Mutating a minibinder against a Stenotrophomonas HEPN domain protein

The target was a HEPN domain-containing protein from Stenotrophomonas: MSITEDDLLAYAKALAANDAEECQLRSSMSRSYYAAFHALLPLVEQLPPSAKCRGREVTHVEVTERLVEWKVDNVCPDLLSFRDVKARAQRAMDTARGKRVIADYRLSNEVTYSDAVGQIHRVEQVIRAARTLVGVVQAGQDAATG

The starting binder had 82 residues: SLFDEFSPEAQEQLRGLHAEILRRLRTEAGSYSVETLYALHQAADEIAAIMEGDPSAAAYFAGEELDDASLERFLARNERLV

Structure prediction before any mutation:
């Protein structure tokens, strides 16, 4: 592997200087989002395709659709606290995706230093949640097969 | 939703706090440390989730009884940011 989601996030943080130009801030928003997207892939690839899945690819929308349909609290009583972790990650990822769309495609919308810092914070929460939830899925699979 | 169960006074406090946090993020962000900006963004996102009735909102009171006292502590914590 040439780079990781940690490398993407580190680059996003470097771009988000207080005195950064707006193009740098927009780039930071986009790189942050992709760090979260790639951190979520190991988790969501283990989940069933969403009811609305139209292909075999895990698209931007499919990532959050699989999380929405995943019933963490129905698998194991020890997973109830992780329902909240999932809900936070789901909301944060939806917001990050919307902000990335603005940064990449809405050239007339202003993107500020505050926006880039907020995106980094949001993405850090998603990455931590993704790593926690992968462990939950693996533990649940091990228990079911044991 | 949780927000609808709060008193009208608590609802207005949340709306006012949210608006002030957003104002600071919009106009004063350059004067804050990164840690303070993270805290302000977190507070804004949490208050928005509460006001929107998002299922994630319950997580922000984890470990506390949902009553007037816990809401007052939540408001006080976030008001110190502004």
């Amino acid at each position: 592997m040439s780079i990781t989601e940690d490398d993407l996030l580190a680059y996003a943080k470097a771009l988000a200087a207080n005195d950064a130009e707006e193009c740098q801030l927009r780039s930071s928003m986009s790189r942050s989002y992709y760090a979260a997207f790639h951190a979520l892939l190991p988790l969501v690839e283990q989940l069933p395709p969403s009811a609305k899945c139209r292909g075999r690819e895990v698209t931007h929308v499919e990532v959050t659709e699989r999380l929405v349909e995943w019933k963490v609290d129905n698998v194991c009583p020890d997973l109830l606290s992780f329902r909240d972790v999932k809900a936070r990650a789901q909301r944060a990822m939806d917001t990050a995706r919307g902000k990335r769309v603005i940064a990449d495609y809405r050239l007339s919308n202003e993107v500020t230093y505050s926006d880039a810092v907020g995106q980094i914070h949001r993405v850090e929460q998603v990455i931590r949640a993704a790593r926690t939830l992968v462990g939950v899925v693996q533990a649940g699979q091990d228990a079911a097969t044991g | 939703s949780l927000f609808d169960e709060f008193s009208p006074e608590a609802q207005e406090q949340l709306r006012g706090l949210h608006a002030e946090i957003l104002r600071r993020l919009r106009t004063e962000a350059g004067s804050y440390s990164v840690e303070t900006l993270y805290a302000l963004h977190q507070a804004a996102d949490e208050i928005a989730a509460i006001m929107e009735g998002d299922p994630s909102a319950a997580a922000y009171f984890a470990g506390e009884e949902l009553d007037d006292a816990s809401l007052e502590r939540f408001l006080a914590r976030n008001e110190r940011l502004v």

The site was mostly helical. One target stretch, from Tyr113 to Gln125, offered Ser114, Val117, His121 and Arg122, mainly to binder helix 2. Another, from Asp84 to Arg91, presented Ala87 and Arg88 to helix 3, while Asn18 lay in a loop beside helix 1. All structures and binding effects described here were computed, and none was measured. Each design was made from, and compared with, the best so far, called the reference.

1. The first design carried Leu25Lys/Ala49Gly/Asp54Leu. Binder Leu25 had made a backbone hydrogen bond to target Ser114, Ala49 had rested against target Arg91, and Asp54 had formed a salt bridge with that arginine. The combination was predicted to be very harmful. Lys25 kept the backbone bond, but Gly49 lost contact and Leu54 merely lay against Arg91. Removing both a methyl group and a complementary charge probably left the arginine poorly held.

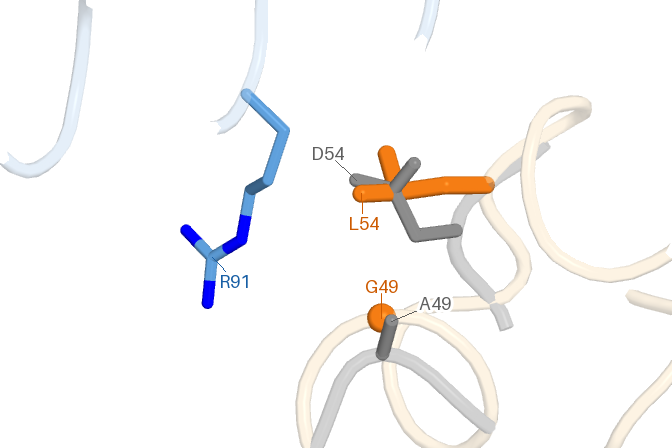
Asp54Leu and Ala49Gly beside target Arg91, with old side chains in gray, new ones in orange and target residues in blue. Here and below, any dashes link polar atoms that lie close in one sampled model; some don't hold up in repeat predictions, and the text doesn't count them.

2. Leu25Phe/Leu37Met/Asp54Asn/Tyr60Val revisited positions 25 and 54, and replaced Leu37, which had packed against target Tyr113 and Val117, and Tyr60, which had leaned on target Arg88. This too was predicted to be strongly harmful. Phe25 exchanged its hydrogen bond for packing against Ser114, Met37 moved from Tyr113 toward Ser114, and neutral Asn54 touched Arg91 without a salt bridge. Binder Val60 and Ala29 lost contact, so the cost may have been spread across the site.

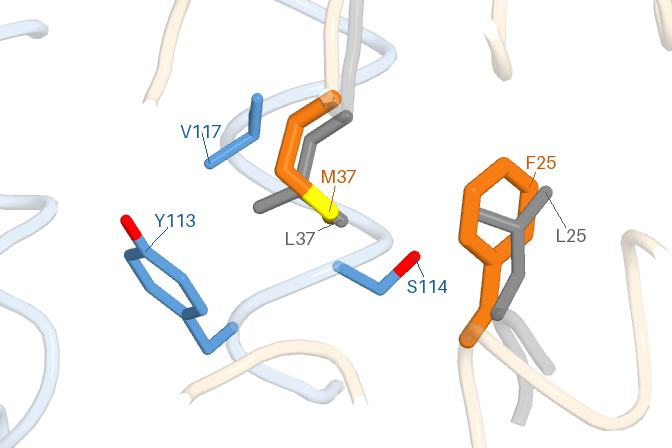
Leu37Met and Leu25Phe with target Tyr113, Ser114 and Val117.

3. In Ala29Met/Leu37Tyr/Ala48His/Asp54Asn, the replaced alanines had touched target Ser114 and grazed target Arg91, respectively; Leu37 and Asp54 had the partners already described. A very harmful effect was predicted. The binder could not be placed reliably, leaving its contacts unknown. Three larger side chains may have crowded the interface.

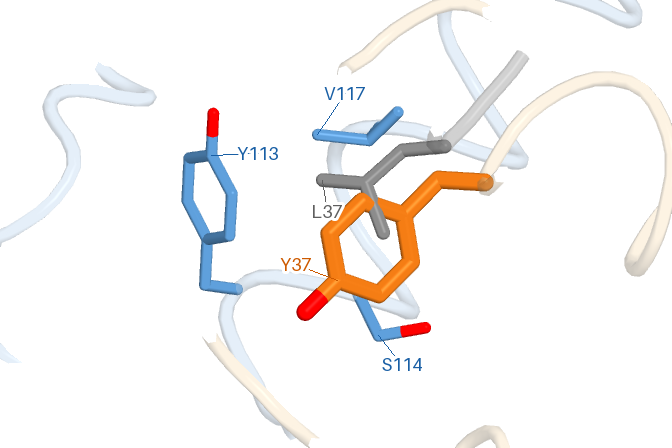
Leu37Tyr with target Tyr113, Ser114 and Val117.

4. Gly30Thr/Ala49Asp/Tyr60Glu altered a glycine whose backbone had bonded to target Asn18, along with residues touching target Arg91 and Arg88. The set was predicted to be severely harmful, and no dependable binding mode emerged. Acids might seem natural partners for arginines, but burying a charge at position 49 or restricting the backbone at position 30 could have outweighed any attraction.

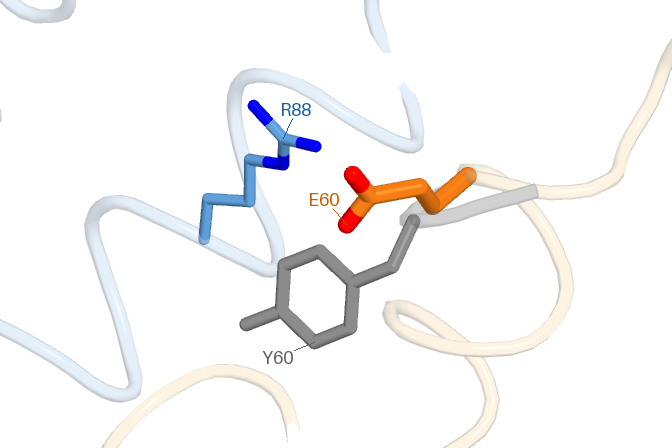
Tyr60Glu laid onto the reference pose beside target Arg88.

5. Ser56Thr/Ala58Glu changed two residues of helix 3. Ser56 had contacted target Ala87 and Arg88, whereas Ala58 had no regular partner. The pair was predicted to be helpful and became the reference. Thr56 packed against Ala87 alone, and Glu58 made no lasting contact. The extra methyl group may have suited the alanine, or the acid the positively charged neighborhood, but the contacts did not establish a cause.

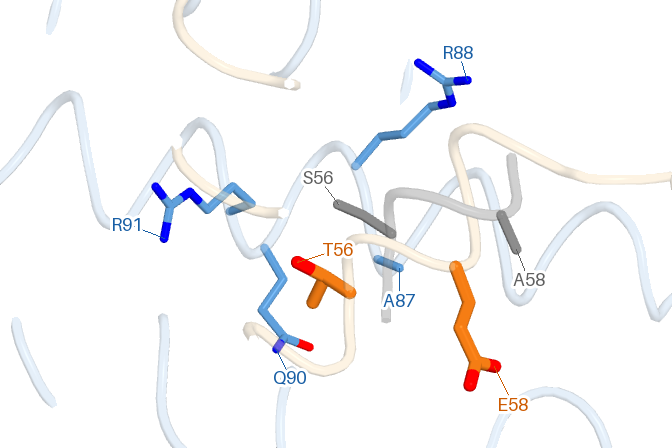
Ser56Thr and Ala58Glu near target Ala87, Arg88, Gln90 and Arg91.

6. Next came Gly30Glu/His41Asn/Gly53Asp. Binder His41 had hydrogen-bonded to both the backbone and side chain of target Ser114 and packed against Gly118. Gly30 had only brushed target Asn18, and Gly53 had been free. The prediction was that these mutations were very harmful. Asn41 retained the backbone bond and the packing but lost the second bond, suggesting that histidine fitted the serine better. Binder positions 29 and 30 also lost touch with the target.

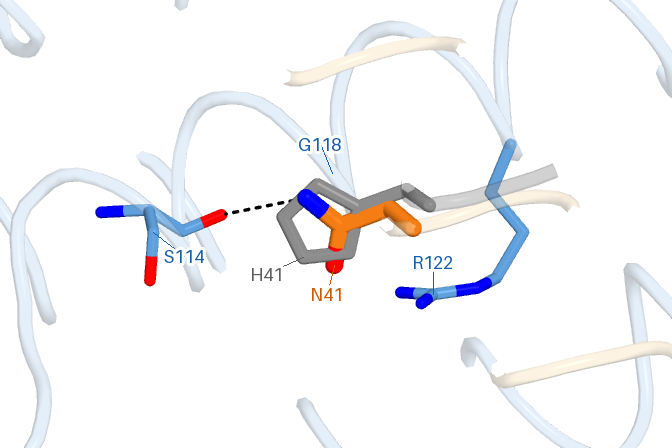
His41Asn with target Ser114, Gly118 and Arg122.

7. Gln42Glu/Ala43Leu replaced a glutamine hydrogen-bonded to target His121 and Gln125 and an alanine with no steady contact. Despite the similar shapes of glutamine and glutamate, the design was predicted to be highly harmful. Glu42 scarcely reached either partner, Leu43 gained none, and a backbone bond from binder Ala59 to target Arg88 disappeared. An amide both donates and accepts hydrogen bonds, whereas a carboxylate only accepts, which may explain the loss at position 42.

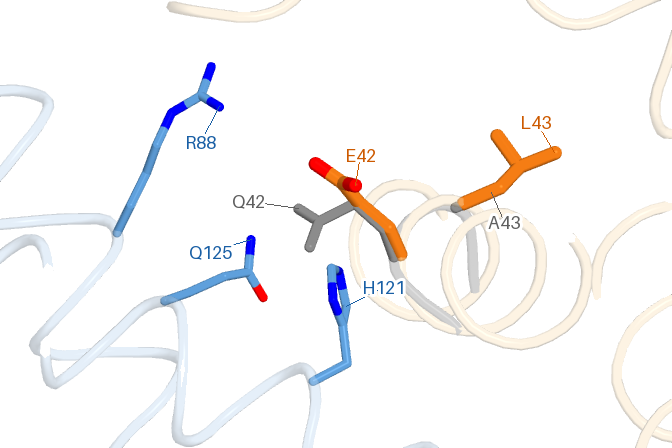
Gln42Glu and Ala43Leu with target Arg88, His121 and Gln125.

8. Leu37Lys/Glu52Ile/Asp54Phe/Ala59Val changed the leucine on target Tyr113 and Val117, two acids paired with target Arg91, and an alanine contacting target Asp84 and Arg88. Together they were predicted to be very harmful, with no trustworthy pose. A charge facing a nonpolar patch and hydrophobic groups facing an arginine were both plausible mismatches.

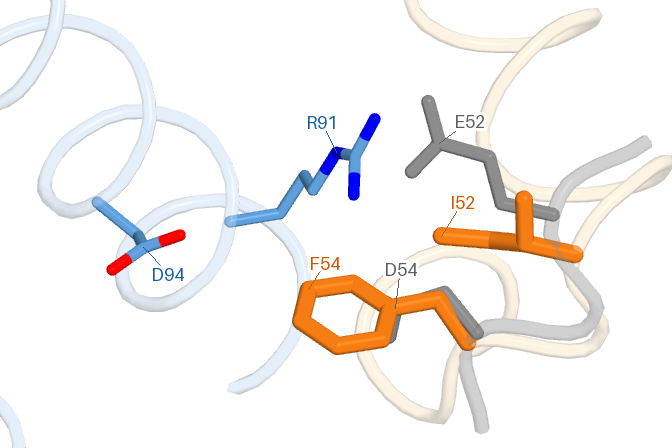
Asp54Phe and Glu52Ile laid onto the reference pose near target Arg91 and Asp94.

9. Tyr38Ser/Glu52Gln/Thr56Tyr/Ala59Glu spanned the site. Tyr38 had covered target Val117 and His121, Glu52 had paired with Arg91, Thr56 had touched Ala87, and Ala59 had met Asp84 and Arg88. The predicted effect was strongly harmful. Ser38 kept only His121, Gln52 lost contact, Tyr56 moved to target Gln90, and Glu59 just grazed target Arg83. Binder Leu25 and Ala29 also let go of Ser114. Removing one ring while adding bulk to helix 3 may have unseated the binder.

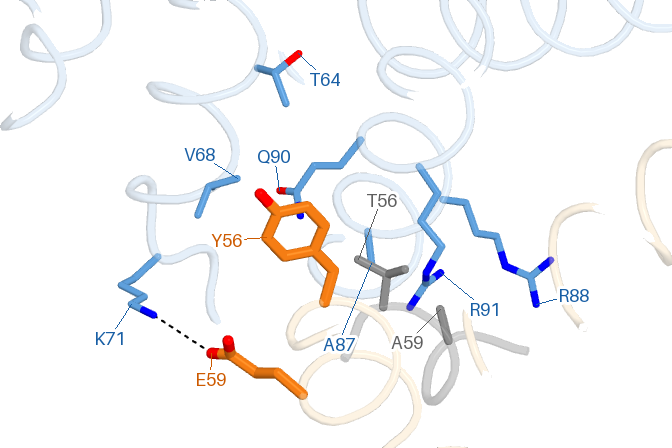
Thr56Tyr and Ala59Glu with target residues including Ala87, Arg88, Gln90 and Arg91.

10. Of the residues changed in Glu5Arg/Ala62Gly/Glu72Gln, only Ala62 had approached the target, brushing Asp84. These mutations were predicted to be helpful and were carried into the new reference. Gly62 still only brushed Asp84, Arg5 and Gln72 found no partners, and the backbone bond from Ala59 to target Arg88 was lost. The contacts did not explain the gain.

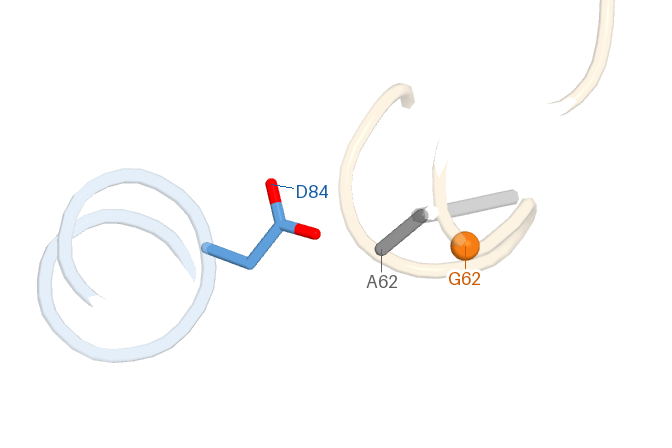
Ala62Gly beside target Asp84.

11. Val34Trp/Ala49Tyr/Ala59Trp introduced three aromatic residues. Val34 had lightly touched target Tyr113 and Val117, while Ala49 and Ala59 had sat against target Arg91 and Asp84. The design was predicted to be very harmful, although it made new contacts. Trp34 packed against target Tyr113, Val117 and Ile120, Tyr49 hydrogen-bonded to Asp84, and Trp59 reached Arg88. However, the binder shifted, and helix 1 lost its hold on Ser114 and Asn18. The rings apparently made room for themselves at the expense of the original fit.

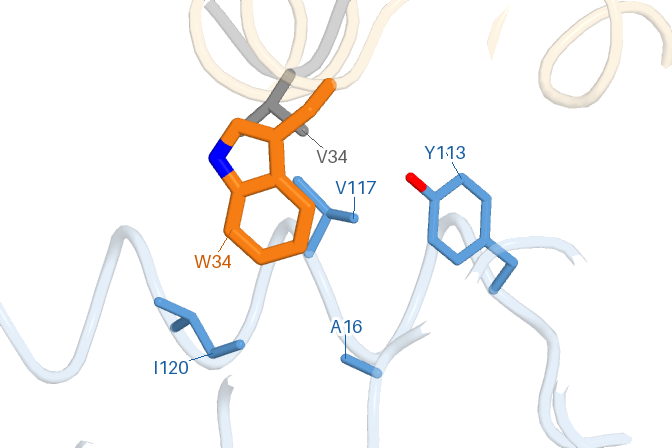
Val34Trp with target Ala16, Tyr113, Val117 and Ile120.

12. Leu37His/Tyr38Phe/Gln42Lys altered the helix 2 face that had packed against target Tyr113, Val117 and His121 and bonded to His121 and Gln125. A severely harmful result was predicted, and the binder's position became uncertain. Histidine probably suited the nonpolar patch less well than leucine, and lysine could not reproduce an amide's bonding. The effect of removing the tyrosine hydroxyl could not be separated.

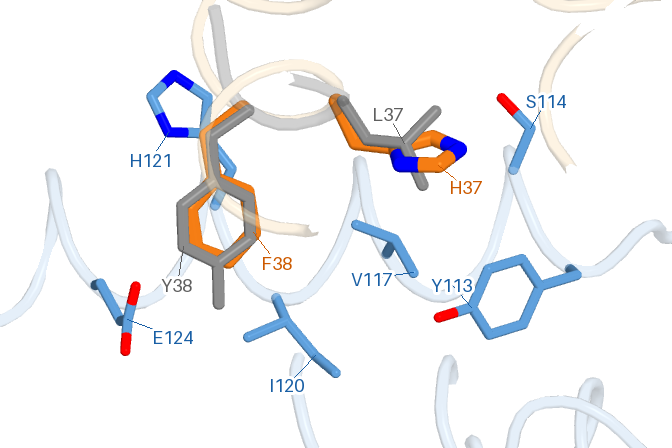
Tyr38Phe and Leu37His with target residues including Tyr113, Val117, His121 and Glu124.

13. Thr36Val/Leu37Met/Ala59Glu/Ser70Ala changed two residues without target partners, plus Leu37 on target Tyr113 and Val117 and Ala59 on target Asp84. This combination was predicted to be very harmful. Met37 again exchanged Tyr113 for Ser114, and binder Gly30 lost its bond to target Asn18. Glu59 lay close to Asp84, where like charges probably repelled.

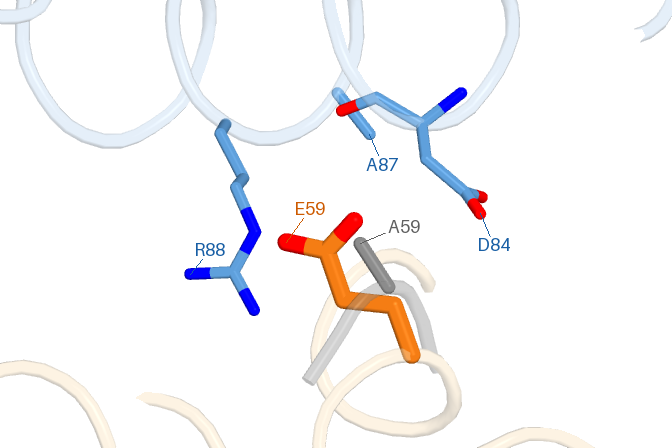
Ala59Glu with target Asp84, Ala87 and Arg88.

14. In Phe3Trp/Gly53Asp/Tyr60Asp/Leu75Ile, only Tyr60 had made steady contact, against target Arg88. The set was predicted to be helpful, and it replaced the reference. Asp60 formed salt bridges with both Arg88 and Arg91, while the other new residues made no regular contact. Binder Thr56 gained packing against Arg91 and Ala59 against Arg88, although Glu52 and Asp54 gave up their bridges to Arg91. One acid serving two arginines was the likeliest benefit, but it was not tested alone. Glutamate here had accompanied a large loss in design 4, so either side-chain length or the companion mutations presumably mattered.

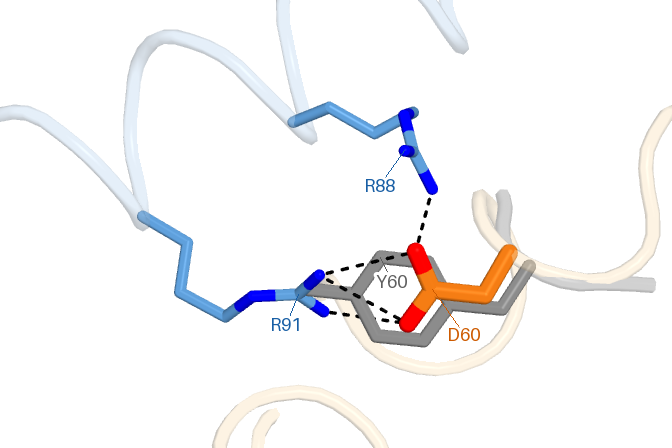
Tyr60Asp with target Arg88 and Arg91.

15. Asp45Phe/Ala49Ile replaced an acid paired with target Arg122 and the alanine against target Arg91. The two were predicted to be highly harmful, and no reliable complex was obtained. Phenylalanine could not supply the salt bridge, and branched isoleucine may have fitted poorly where alanine had sat.

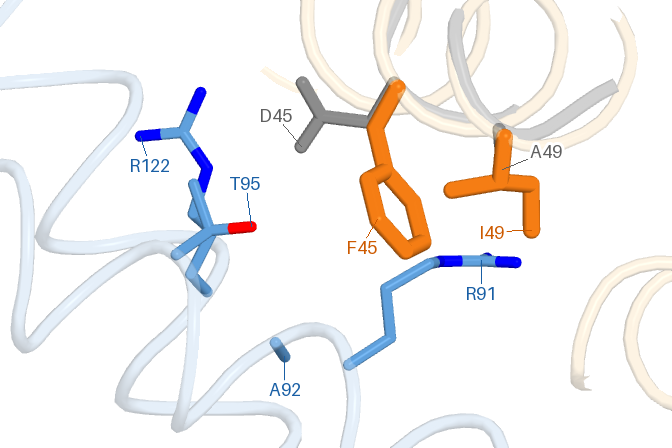
Asp45Phe and Ala49Ile laid onto the reference pose with target Arg91, Ala92, Thr95 and Arg122.

16. Gln42Ser/Ala49Asp/Asp54Glu/Ala57Gly changed the glutamine bonded to target His121 and Gln125, the alanine packed against target Arg91, and two residues that only skimmed that arginine. Their predicted effect was very harmful, again without a well-defined pose. Serine was probably too short to reach the glutamine's partners, and glycine may have loosened helix 3. Asp49 had now appeared in two strongly disfavored designs.

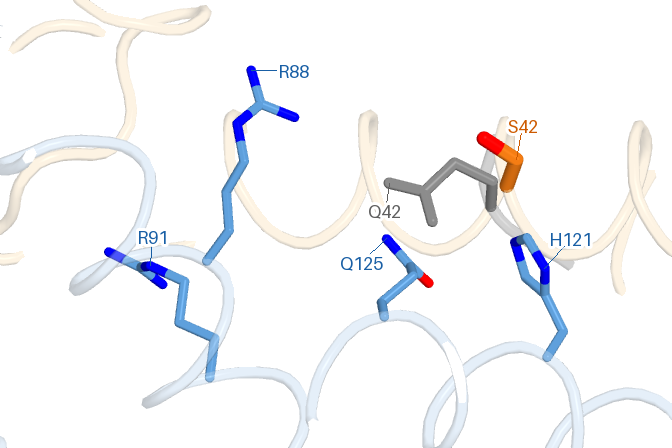
Gln42Ser with target Arg88, Arg91, His121 and Gln125.

17. Tyr38Arg/His41Arg/Glu46Ala/Gly62Glu involved both target stretches. In the reference, Tyr38 had packed against target Val117 and His121 and bonded to Glu124, His41 had held Ser114 and Gly118, Glu46 had paired with Arg88, and Gly62 had grazed Asp84. The mutations were predicted to be severely harmful, and the binder could not be positioned with confidence. Two flexible, charged chains probably substituted poorly for closely fitted rings, and Ala46 could form no salt bridge.

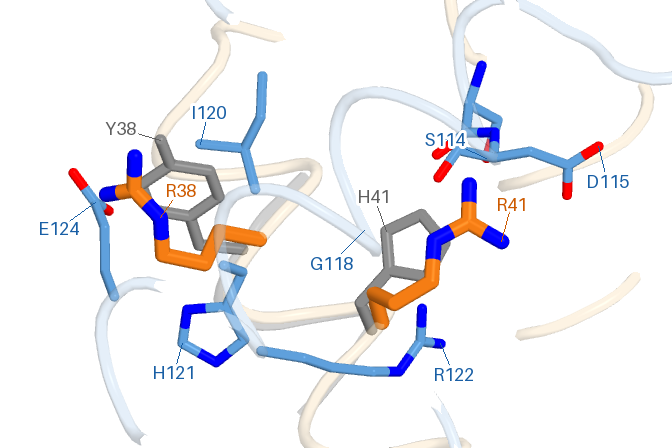
Tyr38Arg and His41Arg laid onto the reference pose with target residues including Ser114, Gly118, His121 and Glu124.

Design 14 was the best overall. It combined Ser56Thr/Ala58Glu, Glu5Arg/Ala62Gly/Glu72Gln and Phe3Trp/Gly53Asp/Tyr60Asp/Leu75Ile, and was predicted to be far better than the start, with a confidently modelled interface.

Its sequence was: SLWDRFSPEAQEQLRGLHAEILRRLRTEAGSYSVETLYALHQAADEIAAIMEDDPTAEADFGGEELDDASLQRFIARNERLV

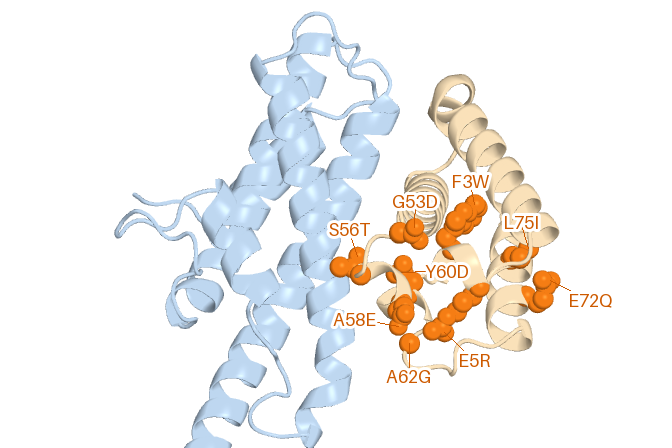
The final complex, with the target in pale blue, the binder in pale orange and side chains differing from the start as orange spheres.

Because mutations always came in groups, the preferences at single positions remained inferences. The predictions favored preserving the core of binder helix 2: nonpolar Leu37 against target Tyr113 and Val117, aromatic Tyr38 against Val117 and His121 with a bond to Glu124, His41 at Ser114 and Gly118, and the Gln42 amide at His121 and Gln125. They also favored keeping helix 1 seated, with binder Leu25 and Ala29 at Ser114 and Gly30 at Asn18.

Around the target's arginines, the predictions favored well-placed acids among small side chains. Binder Asp45 served Arg122, Glu46 served Arg88, and Asp60 served both Arg88 and Arg91, while Ala49, Thr56 and Ala59 packed close by. They disfavored designs that replaced Ala49, put bulk at positions 56 or 59, set an acid against target Asp84, or brought charged or polar groups to position 37. Extra contacts were not favored when they came with a shift away from this fit.